The target is a translational machinery protein from Oxalobacteraceae.

Target sequence: MSFQHAVVWLDQTEAHVIHFTRDDAETEVIKTTSQHKKAGVVSNNRAEEDTTYMDEVIAALTEAKQILVVGPGQEKLALMRHMTKAHADTADKVVSVETVDHPNDGELLTYARKYFVKSDLTH

Starting antibody Fv, with heavy (HC) and light (LC) chains each numbered sequentially: VH: QVQLVQSGAEVKKPGASVKVSCKGSGYNSTGGDMHWVRQAPGQRLEWIGEISIIFGDKKYNQKFKGRVTLTVDISASTAYMELSSLRSEDTAVYYCARAVFEGRTPLWFAIWGQGTLVTVSS VL: DVVMTQSPLSLPVTPGEPASISCRSSQSLLGDDGYNELNWYLQKPGQSPQLLIYGASNRASGVPDRFSGSGSGTDFTLKISRVEAEDVGVYYCMQSLEDPHTFGQGTKVEIK

Here is the predicted structure of the unmutated complex.
């Protein structure tokens, strides 16, 4: 089933992508393989590992028509910069980027549904 | 175009509280984070904190922990910063600012309110 | 907290001449994706700050091309190729990498 809306929450270690409609939702979790983001680990492939993680997250978002991007730190901004450079058509679908600490997936979905229902009603 | 319009200047006594408002045009339809920054006379700009417009999550500069409260009233398109237990060193111009994404570019503090002078004196 | 240090703190200039402002951070501002979280603002007399440069080197929309930014990591420079009378005010660098976000002391640019 093709979902029109997605929300992604991400930090430096993992991303939670939820595709949803009013009644249905599907969740995908993408974990980084980057060694430099784990405590006490030094990696010579730092930039390449970050690009791989971001590319996997973006691949999970390409079918959505409207995307909400959230997260606690700088990773949401790094995602937007990478998406804008390499996946401009997906970047154009992002409707907001917001700071969100550590919601569980249920909370994340509830907030995303409220945002898009309110947005759709004002159109 | 998003514009941020702040409430007017305030004069307060030490120990009082102040609540500064920041109303945005187009605010309800775009989301994003609202930031608060102050500038005491002759001093550098100082970040106070931020609030997520959709989720209400907050971050505070630890310097202000326990004295500052950030809130948003989405129906009024208005963000608020309340600072309690005011001291003379809290005399400053208080700004709201947005860190927004316009098109493809992340822009830190691209949009600022006009500022609100808060004077704390006996 | 990340300490931001600007020099000079006062910069009298003659119109038409170049100006250069240095900003140094107490730690690297280079993010995991290679982006420098360094921004430059101009606060004209009696006005709110306005964004000039983001990501160390990118001009904000509507900013004249006489403004340019450079640098990476801990050392950054804002240049004005030909100063105009409207460029007077206080210039601030700001780091957006770490909480709390912090500003430099400011550099006051004046016509001499």
């Amino acid at each position: 089933m093709s979902f029109q809306h997605a929300v992604v929450w991400l930090d430096q270690t993992e991303a939670h992508v939820i595709h949803f409609t009013r009644d249905d939702a599907e969740t995908e979790v993408i974990k980084t393989t980057s060694q430099h983001k784990k405590a006490g680990v030094v990696s010579n492939n730092r930039a390449e590992e970050d690009t791989t993680y971001m590319d996997e997250v973006i691949a999970a978002l390409t079918e959505a028509k409207q995307i909400l991007v959230v997260g606690p730190g700088q990773e949401k901004l790094a995602l937007m910069r990478h998406m804008t450079k390499a996946h401009a058509d997906t970047a154009d679908k992002v409707v907001s980027v917001e700071t969100v600490d550590h919601p569980n997936d249920g909370e994340l979905l509830t907030y995303a549904r409220k945002y898009f229902v309110k947005s759709d009603l004002t159109h | 175009q998003v514009q941020l319009v702040q409430s007017g200047a305030e004069v307060k006594k030490p120990g009082a509280s102040v609540k500064v408002s920041c109303k945005g045009s187009g605010y309800n339809s775009t989301g994003g984070d609202m930031h608060w920054v102050r500038q005491a006379p002759g001093q550098r700009l100082e970040w106070i904190g931020e609030i997520s417009i959709i989720f209400g999550d907050k971050k505070y500069n630890q310097k202000f922990k326990g004295r500052v409260t950030l809130t948003v009233d989405i129906s009024a398109s208005t963000a608020y910063m309340e600072l309690s237990s005011l001291r003379s060193e809290d005399t400053a111009v208080y700004y709201c600012a947005r860190a927004v994404f316009e098109g493809r570019t992340p822009l830190w503090f691209a949009i600022w309110g006009q500022g609100t002078l808060v004077t704390v004196s006996s | 907290d990340v300490v931001m240090t600007q020099s000079p703190l006062s910069l009298p200039v003659t119109p038409g001449e170049p100006a250069s402002i240095s900003c140094r951070s107490s730690q690297s501002l280079l993010g995991d994706d290679g982006y420098n979280e360094l921004n430059w603002y101009l606060q004209k007399p009696g006005q709110s700050p306005q964004l000039l440069i983001y990501g160390a080197s990118n001009r904000a929309s509507g900013v004249p091309d006489r403004f340019s930014g450079s640098g990476s990591g801990t050392d950054f420079t804002l240049k004005i190729s030909r100063v105009e009378a409207e460029d007077v005010g206080v210039y601030y660098c700001m780091q957006s990498l770490e909480d709390p976000h912090t500003f430099g002391q400011g550099t006051k640019v004046e016509i001499k």

All structures and binding effects here are computed rather than measured, and the predictions may be mistaken.

## HC S52T/I54L

Q: What do the conservative mutations HC S52T/I54L do in CDR-H2?

A: Predicted affinity decreases sharply. In the starting design, HC S52 hydrogen-bonds to target E98, while HC I54 rests against target E98 and Y115. The variant cannot be placed reliably, so sensitivity to side-chain shape is only an inference. The start remains the working design.

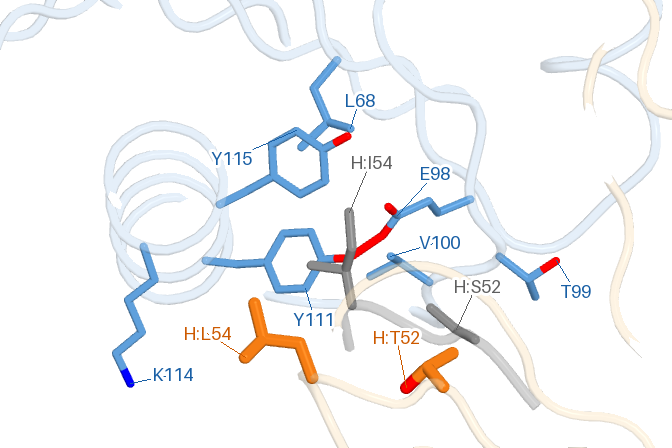
HC S52T/I54L near target E98, Y111 and Y115, with old side chains gray, new ones orange and target residues blue. Each close-up shows one of several predicted models, with close polar atoms joined by dashes; the text goes by what most predictions agree on, which may be fewer bonds.

## HC S52T/I53D

Q: And if the CDR-H2 pair is HC S52T/I53D?

A: The modelled interface deteriorates severely, and no dependable pose emerges. The backbone of HC I53 originally hydrogen-bonds to target E98, so aspartate could bring repulsion. HC S52T, shared with the previous variant, could also be responsible.

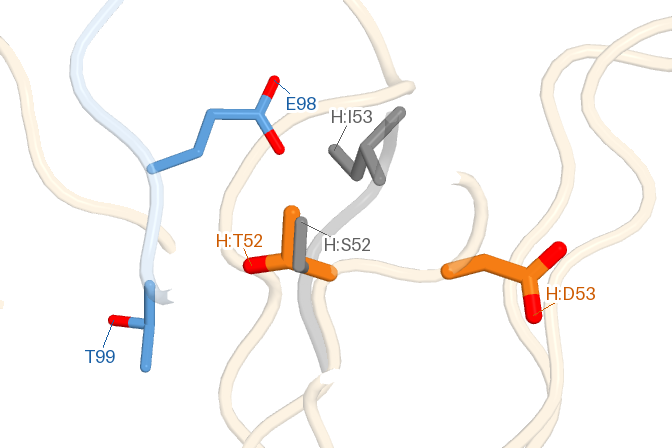
HC S52T/I53D laid onto the working design's pose, beside target E98 and T99.

## HC G32Y/D33Y

Q: How does CDR-H1 respond to two tyrosines, HC G32Y/D33Y?

A: With a large decrease in predicted affinity. HC G32 makes backbone hydrogen bonds to target S96 and E98, and HC D33 bonds to the side chain and backbone of target T99. Bulky rings may crowd this close approach to the target's strand, though the variant's placement is uncertain.

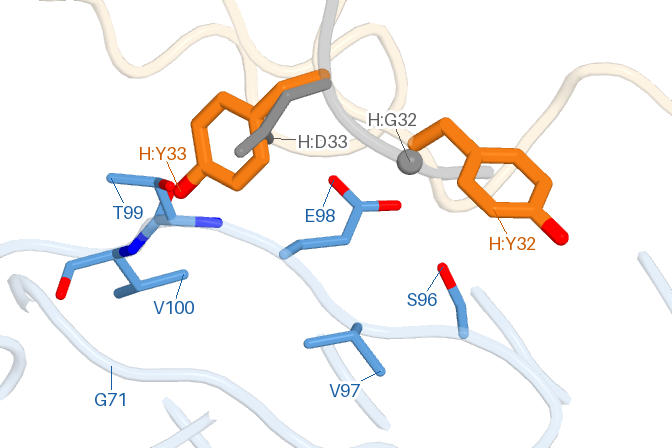
HC G32Y/D33Y superimposed on the working design's pose, along target S96, V97, E98 and T99.

## HC T30A and LC D33E

Q: What follows from HC T30A in CDR-H1 with LC D33E in CDR-L1?

A: Predicted affinity decreases. HC position 30 only grazes target Y115 either way. LC D33 lies against target A78 and forms a salt bridge with target R81, whereas the longer glutamate hydrogen-bonds to target H82 instead. Losing the bridge is a plausible cost: keeping a charge does not guarantee keeping its partner.

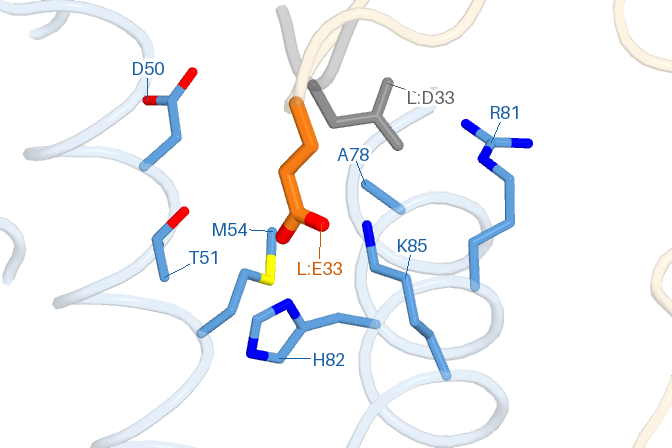
LC D33E with target A78, R81 and H82.

## HC S29E/S52H

Q: Where does HC S29E/S52H, spanning CDR-H1 and CDR-H2, take the design?

A: The modelled interface deteriorates greatly. HC S29 has no lasting target contact to lose, but HC S52 offers its small hydroxyl to target E98. A histidine ring may not fit there, although without a trustworthy pose the added glutamate cannot be excused.

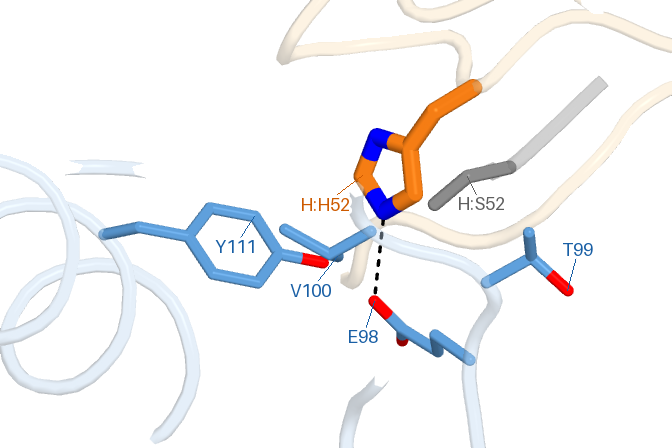
HC S52H beside target E98, T99 and V100.

## HC D33E/I53L

Q: HC D33E/I53L keeps an acid in CDR-H1 and a hydrophobic residue in CDR-H2. What happens?

A: Predicted affinity decreases steeply, and the binding geometry is unresolved. The short HC D33 hydrogen-bonds to target T99 while sitting near the negative target E98. An extra methylene could spoil that bonding or worsen the repulsion; leucine's share is unknown.

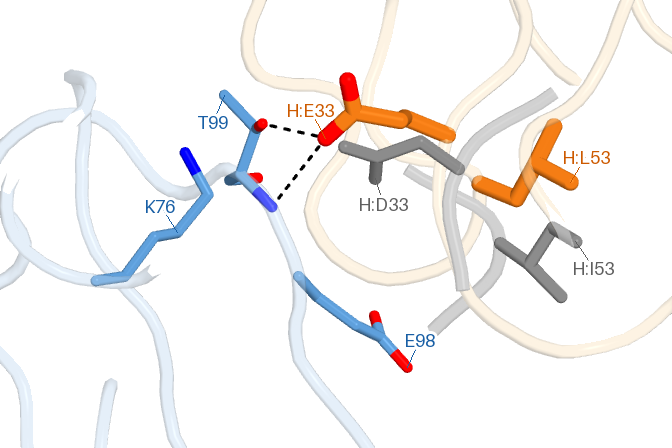
HC D33E/I53L near target K76, E98 and T99.

## HC D33N/R104G

Q: What about removing charges from CDR-H1 and CDR-H3 with HC D33N/R104G?

A: The modelled interface deteriorates. Asparagine should ease repulsion from target E98, but glycine gives up the HC R104 side chain, which leans on target T84 and forms a salt bridge with target D92. That loss may outweigh any relief, but the pose is too uncertain to tell.

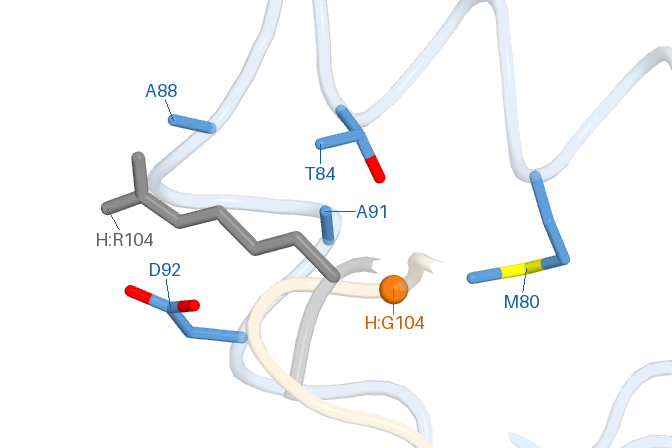
HC R104G with target T84, A91 and D92.

## HC N28G/P106Y

Q: How does HC N28G/P106Y, in CDR-H1 and CDR-H3, compare with the start?

A: Predicted affinity increases, and this becomes the working design. Where HC P106 touches target R81, tyrosine lies against target L77 and V97, probably covering a hydrophobic patch between helix and strand. HC G28 only brushes target Y115 and S119, where asparagine has no steady contact. Tyrosine thus seems the likelier contributor, though it is not tested alone.

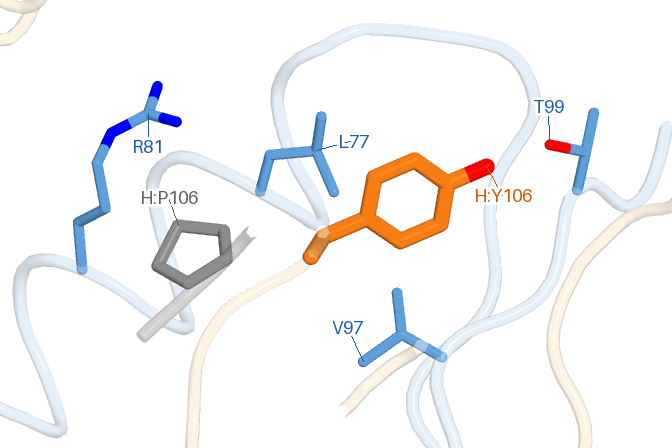
HC P106Y among target L77, R81 and V97.

## HC R104Y/Y106Q

Q: Suppose the tyrosine moves along CDR-H3, through HC R104Y/Y106Q?

A: The modelled interface deteriorates markedly. HC Y104 still meets target T84 but lacks arginine's salt bridge to target D92 and its contact with target A91. HC Q106 keeps target L77 and lets go of V97. Both charge pairing and hydrophobic cover appear to suffer.

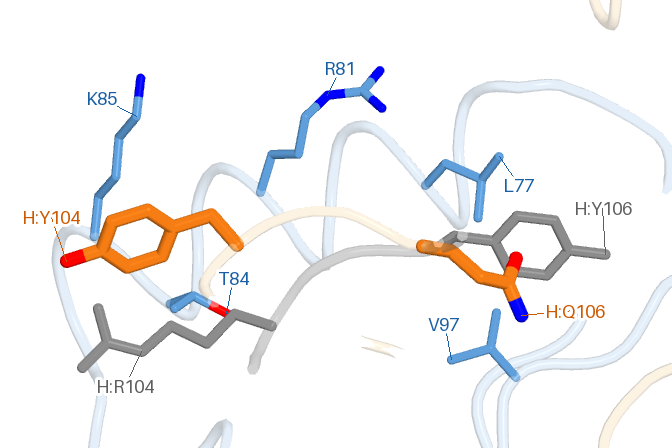
HC R104Y/Y106Q near target L77, T84 and V97, with the old binder laid onto the new pose.

## HC D33Y/R104G

Q: What results from a ring in CDR-H1 and a glycine in CDR-H3, HC D33Y/R104G?

A: A large decrease in predicted affinity, with no credible placement. The mutations remove the carboxylate that bonds to target T99 and the positive charge that pairs with target D92. The decline exceeds that of HC D33N/R104G, hinting that bulk at HC position 33 is costly, although the backgrounds differ.

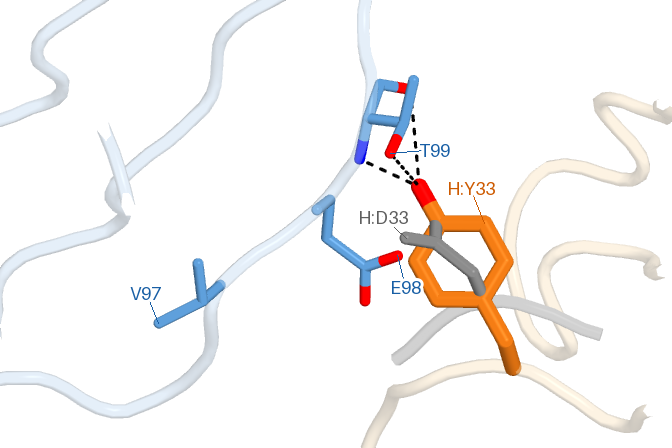
HC D33Y beside target V97, E98 and T99.

## HC I53N/F101W

Q: What is the effect of HC I53N/F101W, in CDR-H2 and CDR-H3?

A: The modelled interface improves, and both mutations enter the working design. Like phenylalanine, HC W101 nestles against target M80, V94 and V97, but it adds a hydrogen bond to the target V94 backbone. Its indole NH supplies a donor that phenylalanine lacks, which may explain the gain. HC position 53 also goes from a faint touch on target E98 to a backbone hydrogen bond.

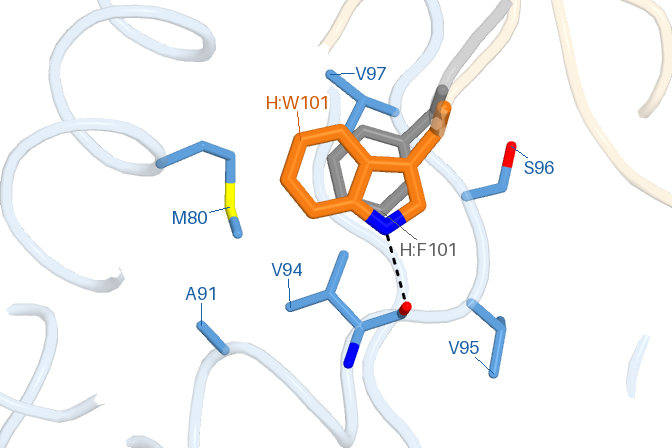
HC F101W among target M80, V94 and V97.

## HC I54G and LC D32N

Q: How does HC I54G in CDR-H2 fare alongside LC D32N in CDR-L1?

A: Predicted affinity decreases substantially. Glycine loses the packing of HC I54 against target L68, E98 and Y115, and the backbone bond to target E98. Neutralizing LC D32 removes a like-charge encounter with target E75, but also salt bridges to target K37 and R46. Either mutation could be costly.

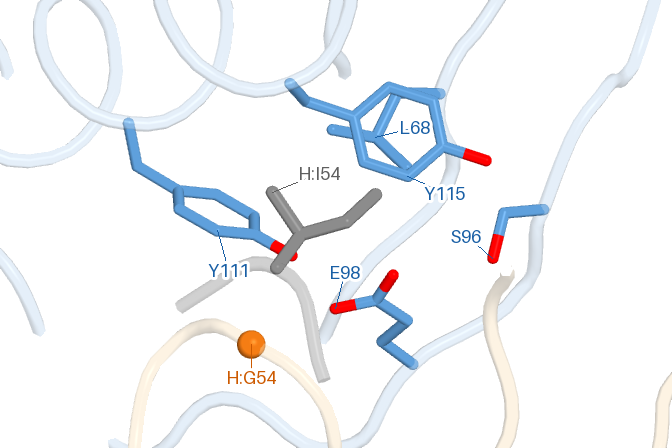
HC I54G with target L68, E98 and Y115.

## HC Y106N and LC L97I

Q: What if both CDR3 loops change, with HC Y106N and LC L97I?

A: The modelled interface deteriorates sharply. Small, polar HC N106 scarcely reaches target L77 and leaves V97, while HC W101 loses its hold on target V94, suggesting that the rings support each other. LC I97 merely skims target Q74, where leucine provides packing and a backbone hydrogen bond.

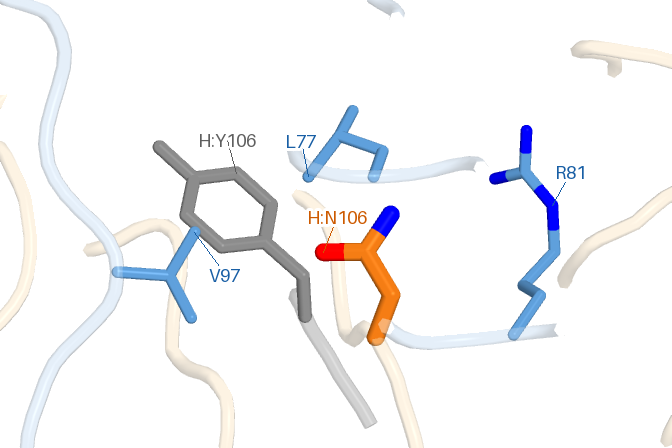
HC Y106N near target L77, R81 and V97.

## HC W101V/Y106I

Q: What comes of exchanging aromatic for aliphatic side chains in CDR-H3, with HC W101V/Y106I?

A: Predicted affinity decreases greatly. HC I106 still touches target L77 and V97, but HC V101 retains only target V97, losing M80 and V94. The pose shifts, and HC W108 parts from target L77. Hydrophobicity without sufficient size seems inadequate here.

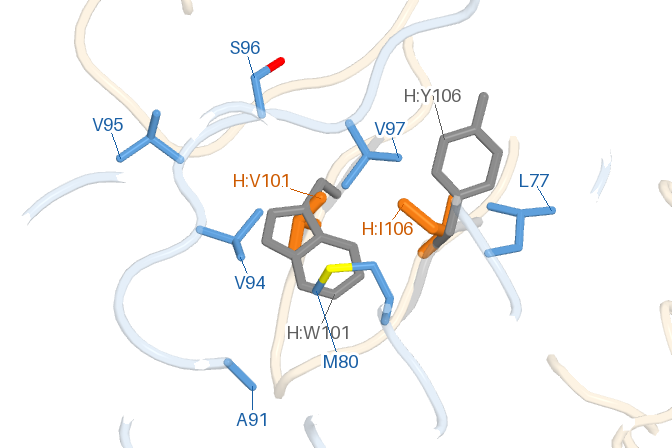
HC W101V/Y106I with target L77, M80, V94 and V97.

## HC N53I and LC G31A

Q: What do HC N53I in CDR-H2 and LC G31A in CDR-L1 do together?

A: Predicted affinity increases, making this the working design. HC position 53 bonds to target E98 through its backbone with either side chain. LC A31 lightly touches target Q74 and R81, where glycine makes no consistent contact, and LC L97 loses its backbone bond to target Q74. These contacts do not explain the gain.

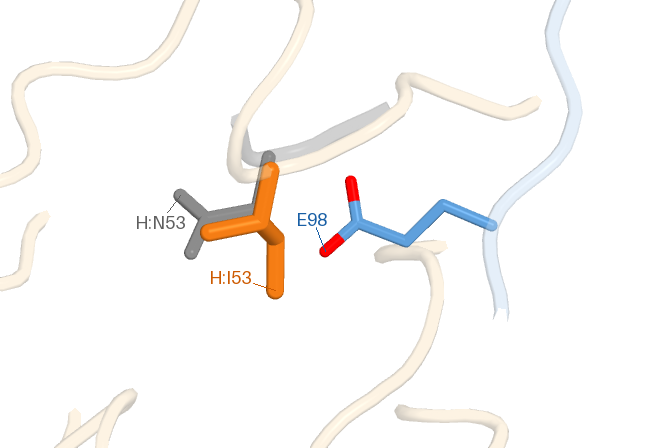
HC N53I beside target E98.

## HC I53N and LC S96Q

Q: And HC I53N in CDR-H2, paired with LC S96Q in CDR-L3?

A: The modelled interface deteriorates severely. The positions keep their backbone hydrogen bonds, to target E98 and Q74 respectively, so the contacts offer no clear cause. Isoleucine may suit HC position 53 better, but asparagine also appears in a variant that improves, and glutamine may be the problem.

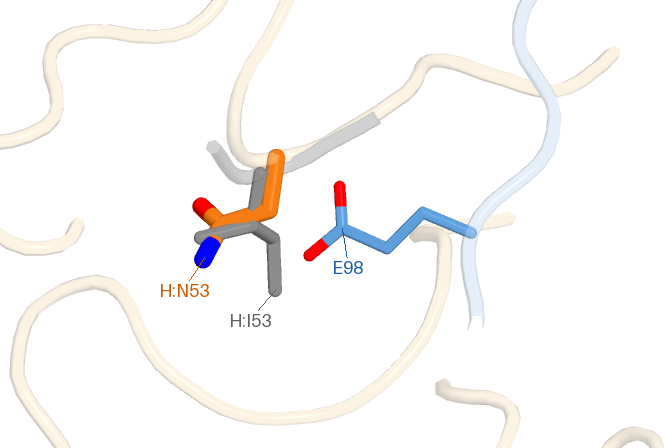
HC I53N next to target E98.

## What the target wants

Overall best design: VH: QVQLVQSGAEVKKPGASVKVSCKGSGYGSTGGDMHWVRQAPGQRLEWIGEISIIFGDKKYNQKFKGRVTLTVDISASTAYMELSSLRSEDTAVYYCARAVWEGRTYLWFAIWGQGTLVTVSS VL: DVVMTQSPLSLPVTPGEPASISCRSSQSLLADDGYNELNWYLQKPGQSPQLLIYGASNRASGVPDRFSGSGSGTDFTLKISRVEAEDVGVYYCMQSLEDPHTFGQGTKVEIK

It carries HC N28G/F101W/P106Y and LC G31A. Predicted affinity increases greatly over the start, and the interface is modelled with confidence.

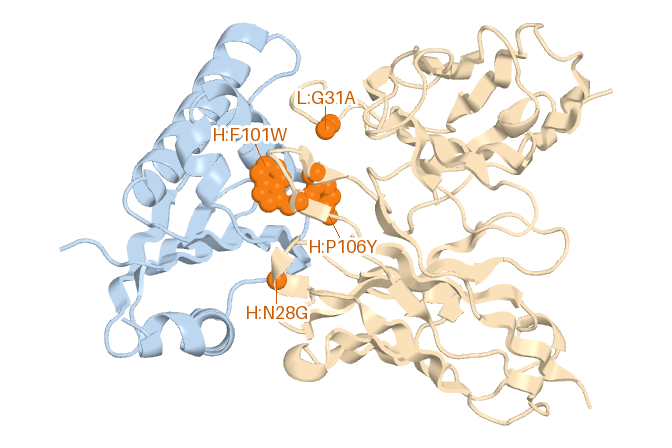
The final complex, with the target pale blue, the binder pale orange and side chains that differ from the start as orange spheres.

The predictions favor large aromatics in CDR-H3: tryptophan at HC 101, covering target M80, V94 and V97 and bonding to the V94 backbone, and tyrosine at HC 106 over target L77 and V97. Around them they favor complementary charges, with HC R104 facing target D92, and LC D33 and E37 facing target R81.

Along the target strand from S96 to T99, they favor compact hydrogen-bonding residues: HC G32, D33 and S52. Beside these, hydrophobic HC I54 and F55 together cover target L68, V70, Y111 and Y115.

The models argue against adding bulk along that strand, shrinking the CDR-H3 aromatics or HC I54, and giving up the salt bridges to target R81 and D92. Since every variant pairs two mutations, each preference at a single position remains an inference.